Fitting a small helical binder to an OB-fold protein

How does a small protein grip a surface where charged and greasy groups sit side by side? Our site, on an OB-fold nucleic acid binding domain-containing protein from Pseudomonadota, mixes arginines and a glutamate with methionine, proline and exposed backbone. Covering polar groups costs them their water, so a binder must offer something in return. All structures and outcomes here come from a predictive model, and real binding may differ.

Here is the target: MKKKIFTGLVLLSLFSMPGFAHHSGAMFDYSQLIEVTGVVKQFQYTNPHSWLIVDVTNEDGSVTTWGFEAEGPSSLMRAGIRRGDLPPGTPITIRGNPISDGRPAAAWFDAVINGETMNPGNGFAINPADE

And here is the starting minibinder, 78 residues long: ESYAVEWAKNRGKSREEAAEYLREYAEVLLENDNTTRQEIQEFAEFVQEMRKYFGISDEAKEEIARLRKELVEKHFAQ

Predicted structure:
């Protein structure tokens, strides 16, 4: 009988953040849609998934760094979102389905920048109120 | 109907801005060694929708056609 235990661990290296790399079953909580307001720290326009990194200043003045996951660059281009659209320093209000373990990460649903809605068209993000 | 059409109608873009967008989209696909046949098809459809809405110049059409041909050759020449 063949052992298959080792095959299941090959994909863990896809996550760049240490906390996420160790949770192969890390899942977005699609029953929730959270909203944060902050400043873009970095827009990682990469394959197979892009990441929008947002610094959120808390009430006590401390900063929480959020990661919002999107699909890759071709999906973003189809949605009208270019590599240069979200430079560091951009004020942003962004919504997403949070990671179920409470870390500051979510699947990117939409955002408001300069009074305009930006929707990345993620196939894996939802608004549970529309369910 | 498509995100391309809705984006174009809602952004107030010129035909020159549309052509530059199509060039940038092609470059995104060329940068990715793992671009799929489906992604190239989606780009071709996006180009057709943008052309219907904006009417890009003959020079831009030729450049985008060259970039699309390069995409096909890079990813499907084997």
């Amino acid at each position: 009988m063949k052992k298959k235990i080792f095959t299941g661990l090959v994909l863990l290296s896809l996550f760049s953040m240490p906390g996420f790399a160790h949770h192969s079953g890390a899942m977005f909580d699609y029953s929730q849609l959270i909203e944060v307001t902050g400043v873009v720290k970095q827009f990682q326009y990469t394959n197979p998934h892009s990441w929008l990194i947002v610094d959120v200043t808390n009430e006590d003045g401390s900063v929480t760094t959020w990661g919002f996951e999107a699909e890759g660059p071709s999906s973003l281009m189809r949605a009208g979102i270019r590599r240069g659209d979200l430079p560091p320093g951009t004020p942003i209000t962004i919504r997403g389905n949070p990671i179920s373990d409470g870390r500051p990460a979510a699947a990117w649903f939409d955002a408001v920048i300069n009074g305009e809605t930006m929707n990345p068209g993620n196939g894996f993000a939802i608004n549970p109120a529309d369910e | 109907e498509s995100y391309a059409v809705e984006w174009a109608k809602n952004r107030g873009k010129s035909r020159e801005e549309a052509a530059e967008y199509l060039r940038e989209y092609a470059e995104v696909l060329l940068e990715n060694d793992n671009t799929t046949r489906q992604e190239i098809q989606e780009f071709a459809e996006f180009v057709q929708e943008m052309r219907k809405y904006f009417g890009i110049s003959d020079e831009a059409k030729e450049e985008i056609a060259r970039l699309r041909k390069e995409l096909v050759e890079k990813h499907f020449a084997q």

The binder's second helix lies across target Met77, its third helix meets Ser74 and Arg78, and its first touches Ala79. Each step mutates the best design so far, which we call the template, and is judged against it.

We begin with Glu24Leu + Phe46Thr, and the modelled interface deteriorates sharply. In the template, Glu24 lies against target Met77 and pairs with Arg82, while Phe46 rests on Arg78. Leucine has no charge and threonine little surface to offer. Either loss could explain why the model cannot place this variant reliably.

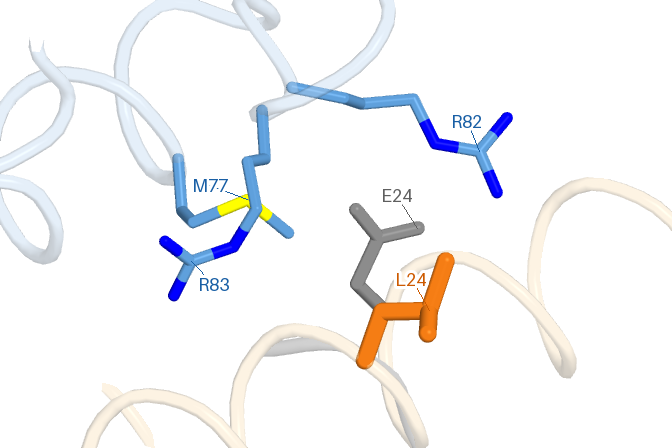
Glu24Leu, overlaid on the earlier pose near Met77, Arg82 and Arg83, with the old side chain gray, the new one orange and target residues blue. These views use one predicted model apiece and draw its polar contacts as dashes; the discussion ignores those that don't recur across predictions.

Next comes Arg11Gln + Tyr21Met, a much poorer predicted binder with no dependable pose. Arg11 only grazes target Glu116, but Tyr21 hydrogen-bonds to the backbone of Met77, Gly80 and Ile81. Methionine has no hydroxyl to do that, making it the likelier culprit.

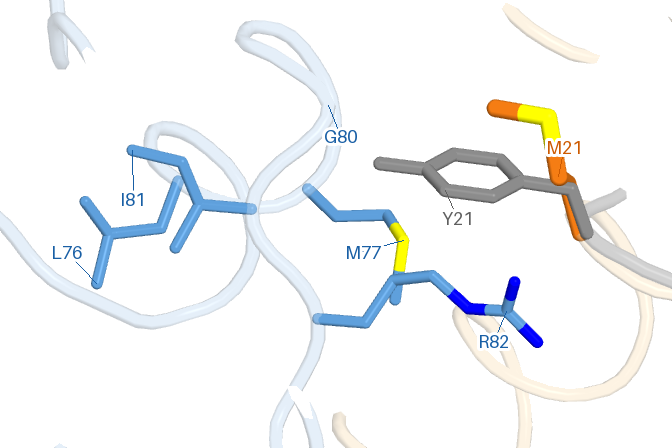
Tyr21Met beside target Met77, Gly80, Ile81 and Arg82.

Ala4Leu + Glu31Tyr is strongly disfavored by the calculation, and its placement is uncertain. Tyrosine cannot reproduce Glu31's salt bridge to target Arg83. Ala4, in the first helix, has no steady target contact, though a leucine there might crowd its surroundings.

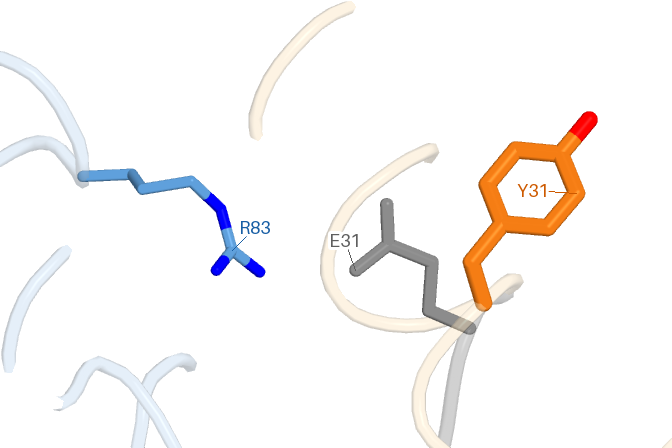
Glu31Tyr beside target Arg83.

With Glu24Asp + Glu31Asp, the design is less likely to bind, by the model. Both charges survive, on side chains one carbon shorter. Asp24 still pairs with target Arg82 but stops packing against it and Met77, and Asp31 loses Arg83. Reach seems to matter alongside charge.

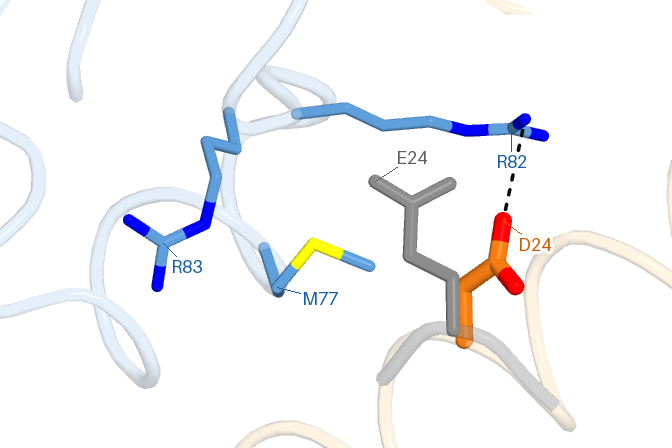
Glu24Asp near target Met77, Arg82 and Arg83.

Glu20Asn + Glu24Lys gives a far poorer predicted binder, without a trustworthy pose. Glu20 merely brushes target Arg82, whereas Glu24 forms a salt bridge with it. Lysine probably turns that attraction into repulsion.

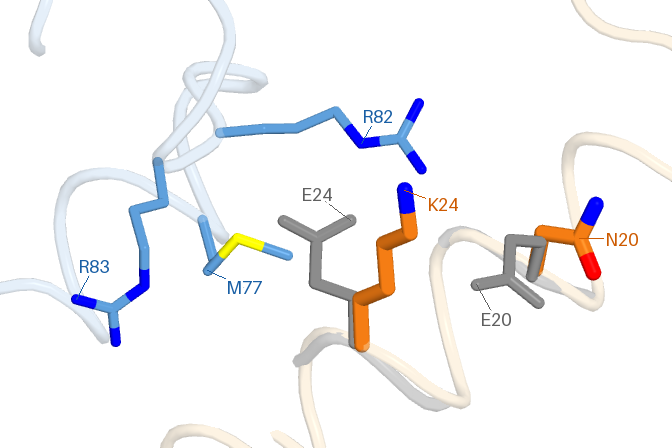
Glu20Asn + Glu24Lys, overlaid on the earlier pose near target Met77, Arg82 and Arg83.

For Glu20Asp + Glu42Gln, the prediction is essentially unchanged. Position 20 stays on the fringe of target Arg82. In the third helix, Gln42 still lies against Arg78 and replaces the salt bridge with a hydrogen bond, so the charge appears dispensable. The starting design remains our template.

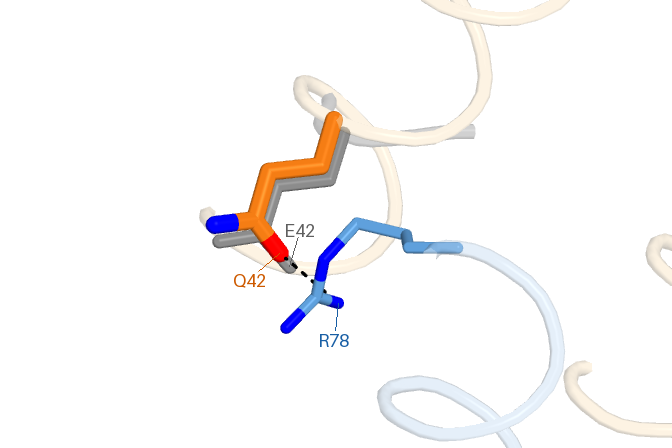
Glu42Gln beside target Arg78.

Now take Tyr3Arg + Trp7Arg: the modelled interface improves. Tyr3 rested on target Ala79, and Trp7 hardly reached Gly80. Arg3 keeps the Ala79 contact, hydrogen-bonds to Asn119 and makes a backbone hydrogen bond with Arg78, as does the neighboring Ala4. Arg7 bonds to the Gly80 backbone and forms a salt bridge with Glu116. Although the binder's Tyr21 lets go of Gly80 and Ile81, long hydrogen-bond donors seem to suit this polar edge. The pair shares the credit and enters the template.

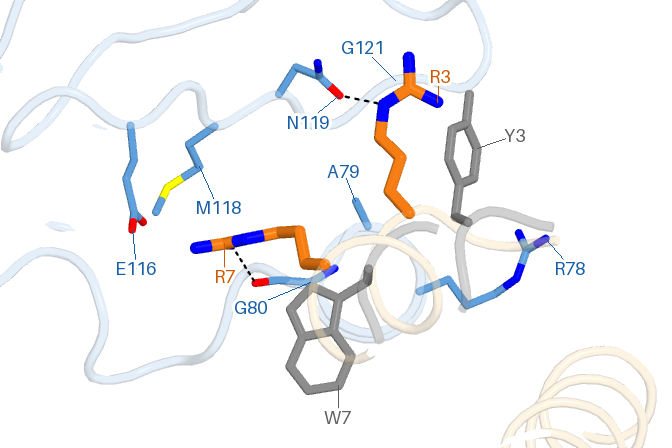
Tyr3Arg + Trp7Arg among target Arg78, Ala79, Gly80, Glu116 and Asn119.

Leu29His + Glu39Tyr is far less likely to bind, by the model, which finds no convincing pose. Leu29 skims target Ser74, and Glu39 hydrogen-bonds to it. Aromatic rings may fit badly around this small residue, though we cannot separate the two effects.

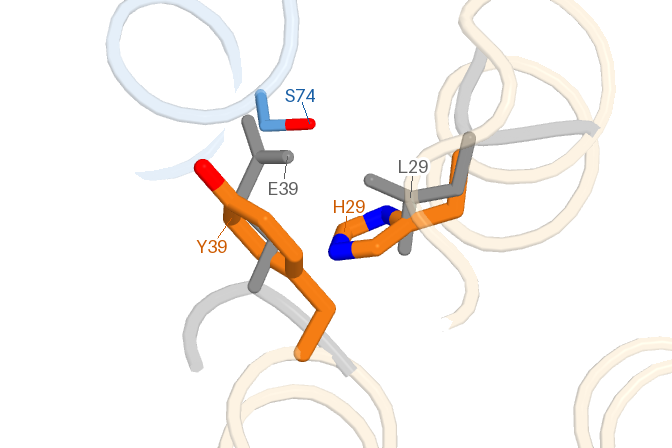
Leu29His + Glu39Tyr around target Ser74.

The calculation heavily disfavors Arg11Asp + Phe46Trp, again leaving the pose unresolved. In this template Arg11 pairs with target Glu116, so aspartate would put acid against acid. Phe46 lightly touches Met77 and Arg78, where tryptophan may be too large.

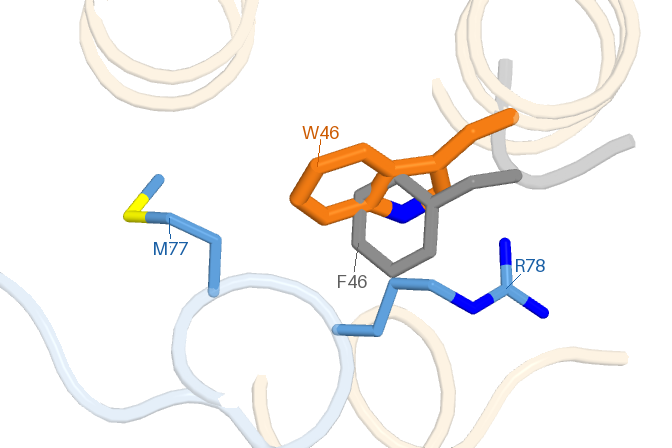
Phe46Trp beside target Met77 and Arg78.

Ala4Gly + Asp33Pro yields a better predicted binder and becomes the template. Gly4 keeps the backbone hydrogen bond to target Arg78 while giving up alanine's packing. Binder Arg7 now lies against Gly80, but Arg3 loses its backbone bond to Arg78, and Glu24 its packing on Arg82. Loop position 33 has no steady target contact before or after. Glycine may allow a closer approach, or proline may stiffen the loop; the contacts do not settle it.

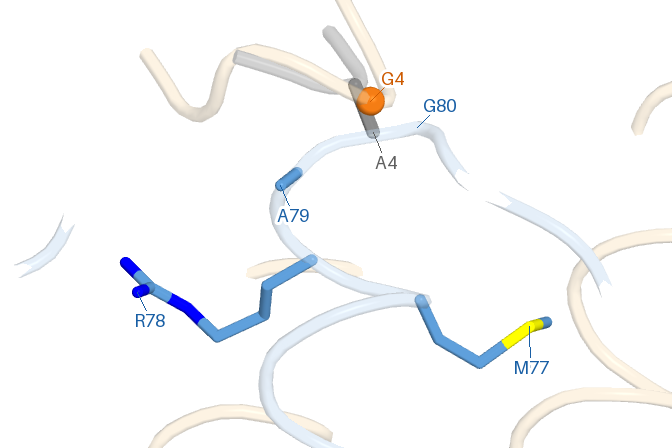
Ala4Gly beside target Met77, Arg78, Ala79 and Gly80.

With Val28Phe + Glu39Lys, the modelled interface deteriorates badly and no reliable pose emerges. Val28 nestles against target Pro73, Ser74 and Met77, a spot a phenyl ring could overfill. Lysine also puts a positive charge where Glu39 bonded to Ser74, near the target's Arg78.

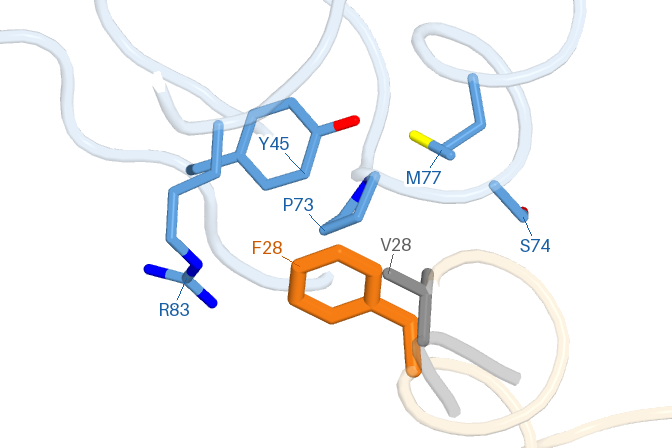
Val28Phe among target Tyr45, Pro73, Ser74 and Met77.

Ser2Thr + Lys69Arg leaves the prediction about level. Threonine turns a glancing contact with target Arg78 into packing, with no evident benefit, and position 69, in the fourth helix, stays clear of the target. We keep the template.

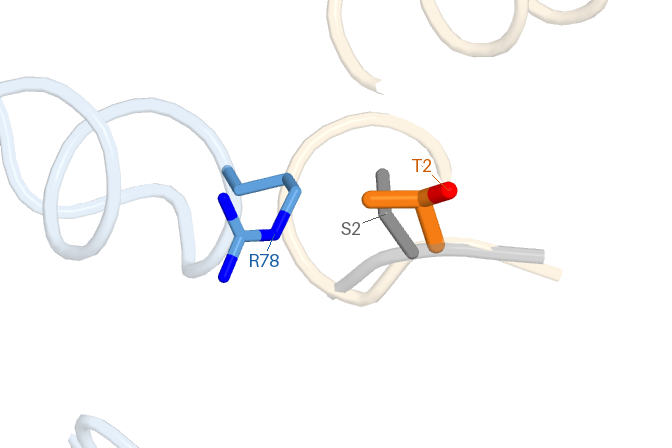
Ser2Thr beside target Arg78.

The calculation is indifferent to Glu20Asp + Thr35Pro. Position 20 still only grazes target Arg82, and loop position 35 makes no lasting contact with either residue in place. Binder Leu29 settles against Ser74, but neither mutation is carried forward.

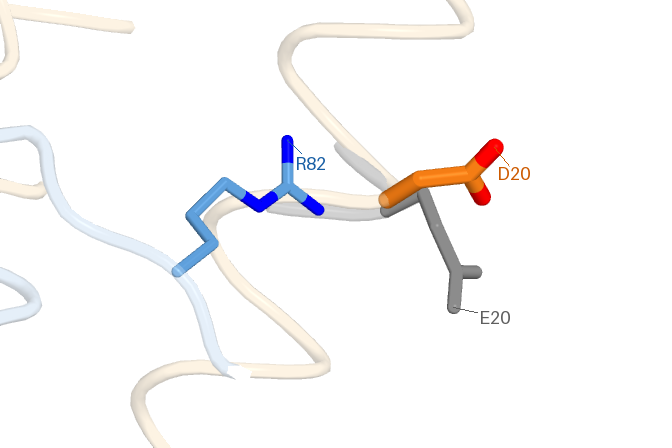
Glu20Asp beside target Arg82.

Arg11Asn + Glu39Ser is about as likely to bind as the template, by the model, and is set aside. Yet the salt bridge to target Glu116 and the hydrogen bond to Ser74 both fade to faint contacts. Neither seems essential, which suggests that the earlier substitutions here, if they did harm, did it through added bulk or unsuitable charge.

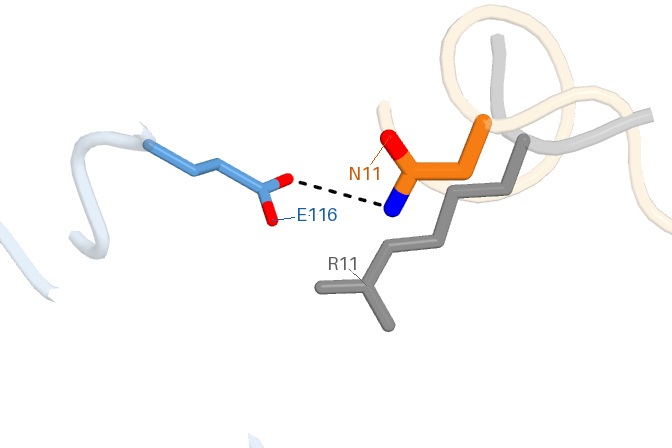
Arg11Asn beside target Glu116.

Arg3Leu + Tyr25Trp is a poorer predicted binder. Leucine keeps arginine's contact with target Ala79. Trp25 still covers Met77 and Arg78, and hydrogen-bonds to Ser74 where tyrosine packed against it. Binder Arg7 and Tyr21 gain bonds to the target backbone, but Glu39 loses Ser74 and Phe46 leaves Arg78. Perhaps the larger ring displaces the third helix, although leucine may contribute too.

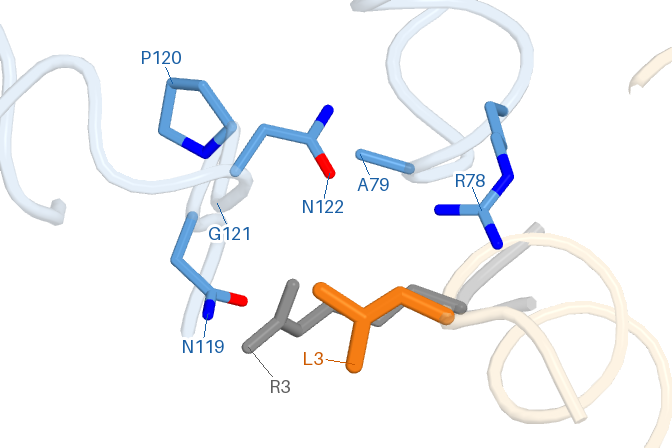
Arg3Leu near target Arg78, Ala79 and Asn119.

Arg3Gln + Arg11Lys makes no appreciable difference to the modelled interface. Gln3 retains the packing on target Ala79 and adds hydrogen bonds to the backbone of Ala79 and Asn119, while Lys11 preserves the Glu116 salt bridge. Both look like workable substitutes, and the template stands.

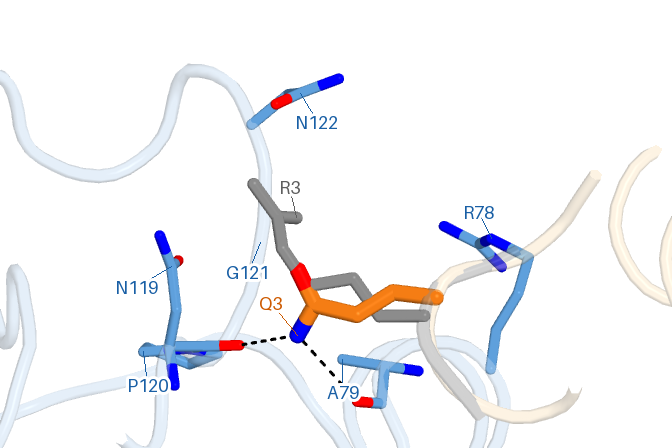
Arg3Gln near target Arg78, Ala79 and Asn119.

Glu24His + Glu39Lys is disfavored by a wide margin in the calculation. Glu24's hold on target Met77 and Arg82 is gone, as is Glu39's bond to Ser74. The binder shifts to another pose, where neither new residue has a steady partner. Plausibly, losing both acids and adding a base makes the arginine-rich site unwelcoming.

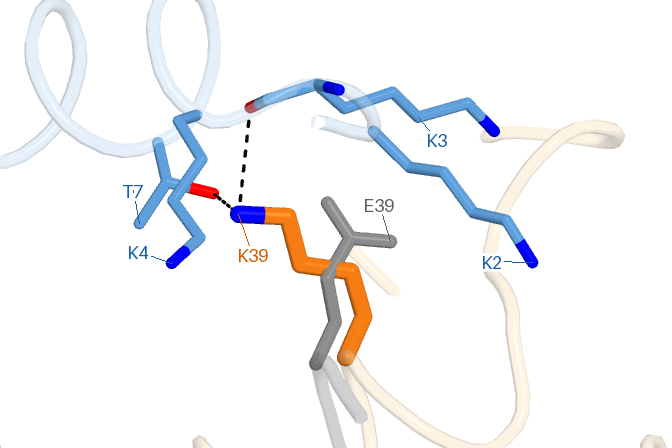
Glu39Lys, with the old binder overlaid on the new pose, near target Lys2, Lys3, Lys4 and Thr7.

Leu29Asn + Asn32Gln makes a much poorer predicted binder. Asn29 hydrogen-bonds to target Ser74, which leucine only brushed, and Gln32 keeps the loop's bond to Asn47 while also reaching Pro73. Binder Tyr25 gains bonds to Ser74 and Arg78, and Glu24 packs against Arg82 again, though Glu39 loses Ser74. These contacts do not explain the drop; Leu29 may help hold the binder's own helices together.

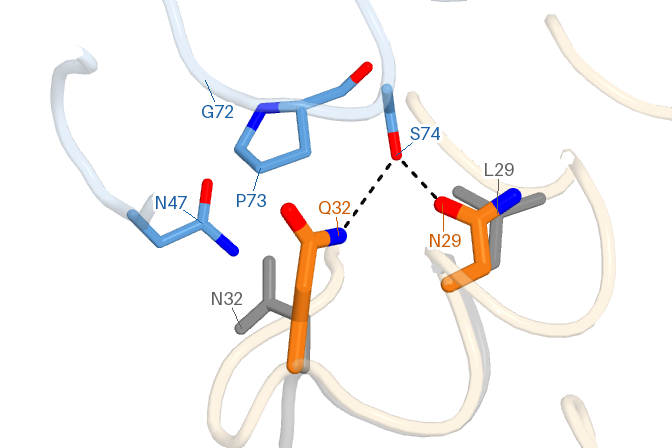
Leu29Asn + Asn32Gln near target Asn47, Pro73 and Ser74.

The best design overall therefore carries Tyr3Arg + Ala4Gly + Trp7Arg + Asp33Pro. It is a far better predicted binder than the start, and the model is confident of its interface.

Its sequence is: ESRGVERAKNRGKSREEAAEYLREYAEVLLENPNTTRQEIQEFAEFVQEMRKYFGISDEAKEEIARLRKELVEKHFAQ

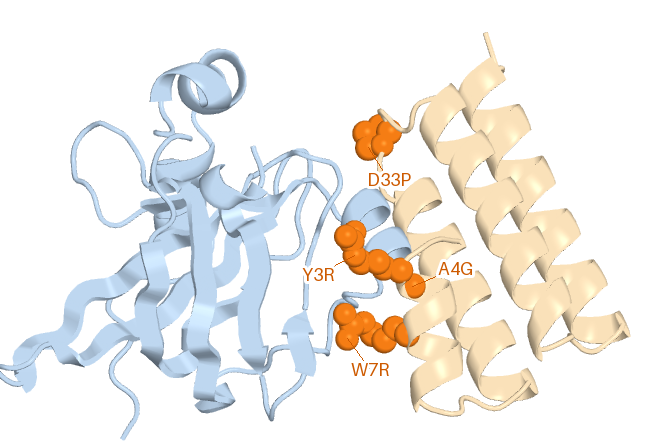
The final complex, with the target pale blue, the binder pale orange and the side chains that differ from the start as orange spheres.

So what does this target want? Since mutations came in pairs, the lessons for single positions are inferences. The predictions favor a second helix that surrounds target Met77 with Tyr21, Glu24, Tyr25 and the compact Val28, using the Tyr21 hydroxyl to bond to the target backbone. They favor full-length glutamates at binder positions 24 and 31, reaching Arg82 and Arg83. Binder Asn32 meets Asn47, while Phe46 and a glutamate or glutamine at 42 lie against Arg78.

On the first helix, the predictions favor arginine at 7 for target Glu116 and the nearby backbone, arginine or glutamine at 3 over Ala79, and glycine at 4 beside Arg78, together with proline in the loop at 33. Binder position 11 accepts arginine, lysine or asparagine, and 39 accepts glutamate or serine. The designs they disfavor shorten or remove the acids at 24 and 31, put lysine or tyrosine at 39 or an acid at 11, bring larger rings to 25, 28 or 46, or make position 29 polar.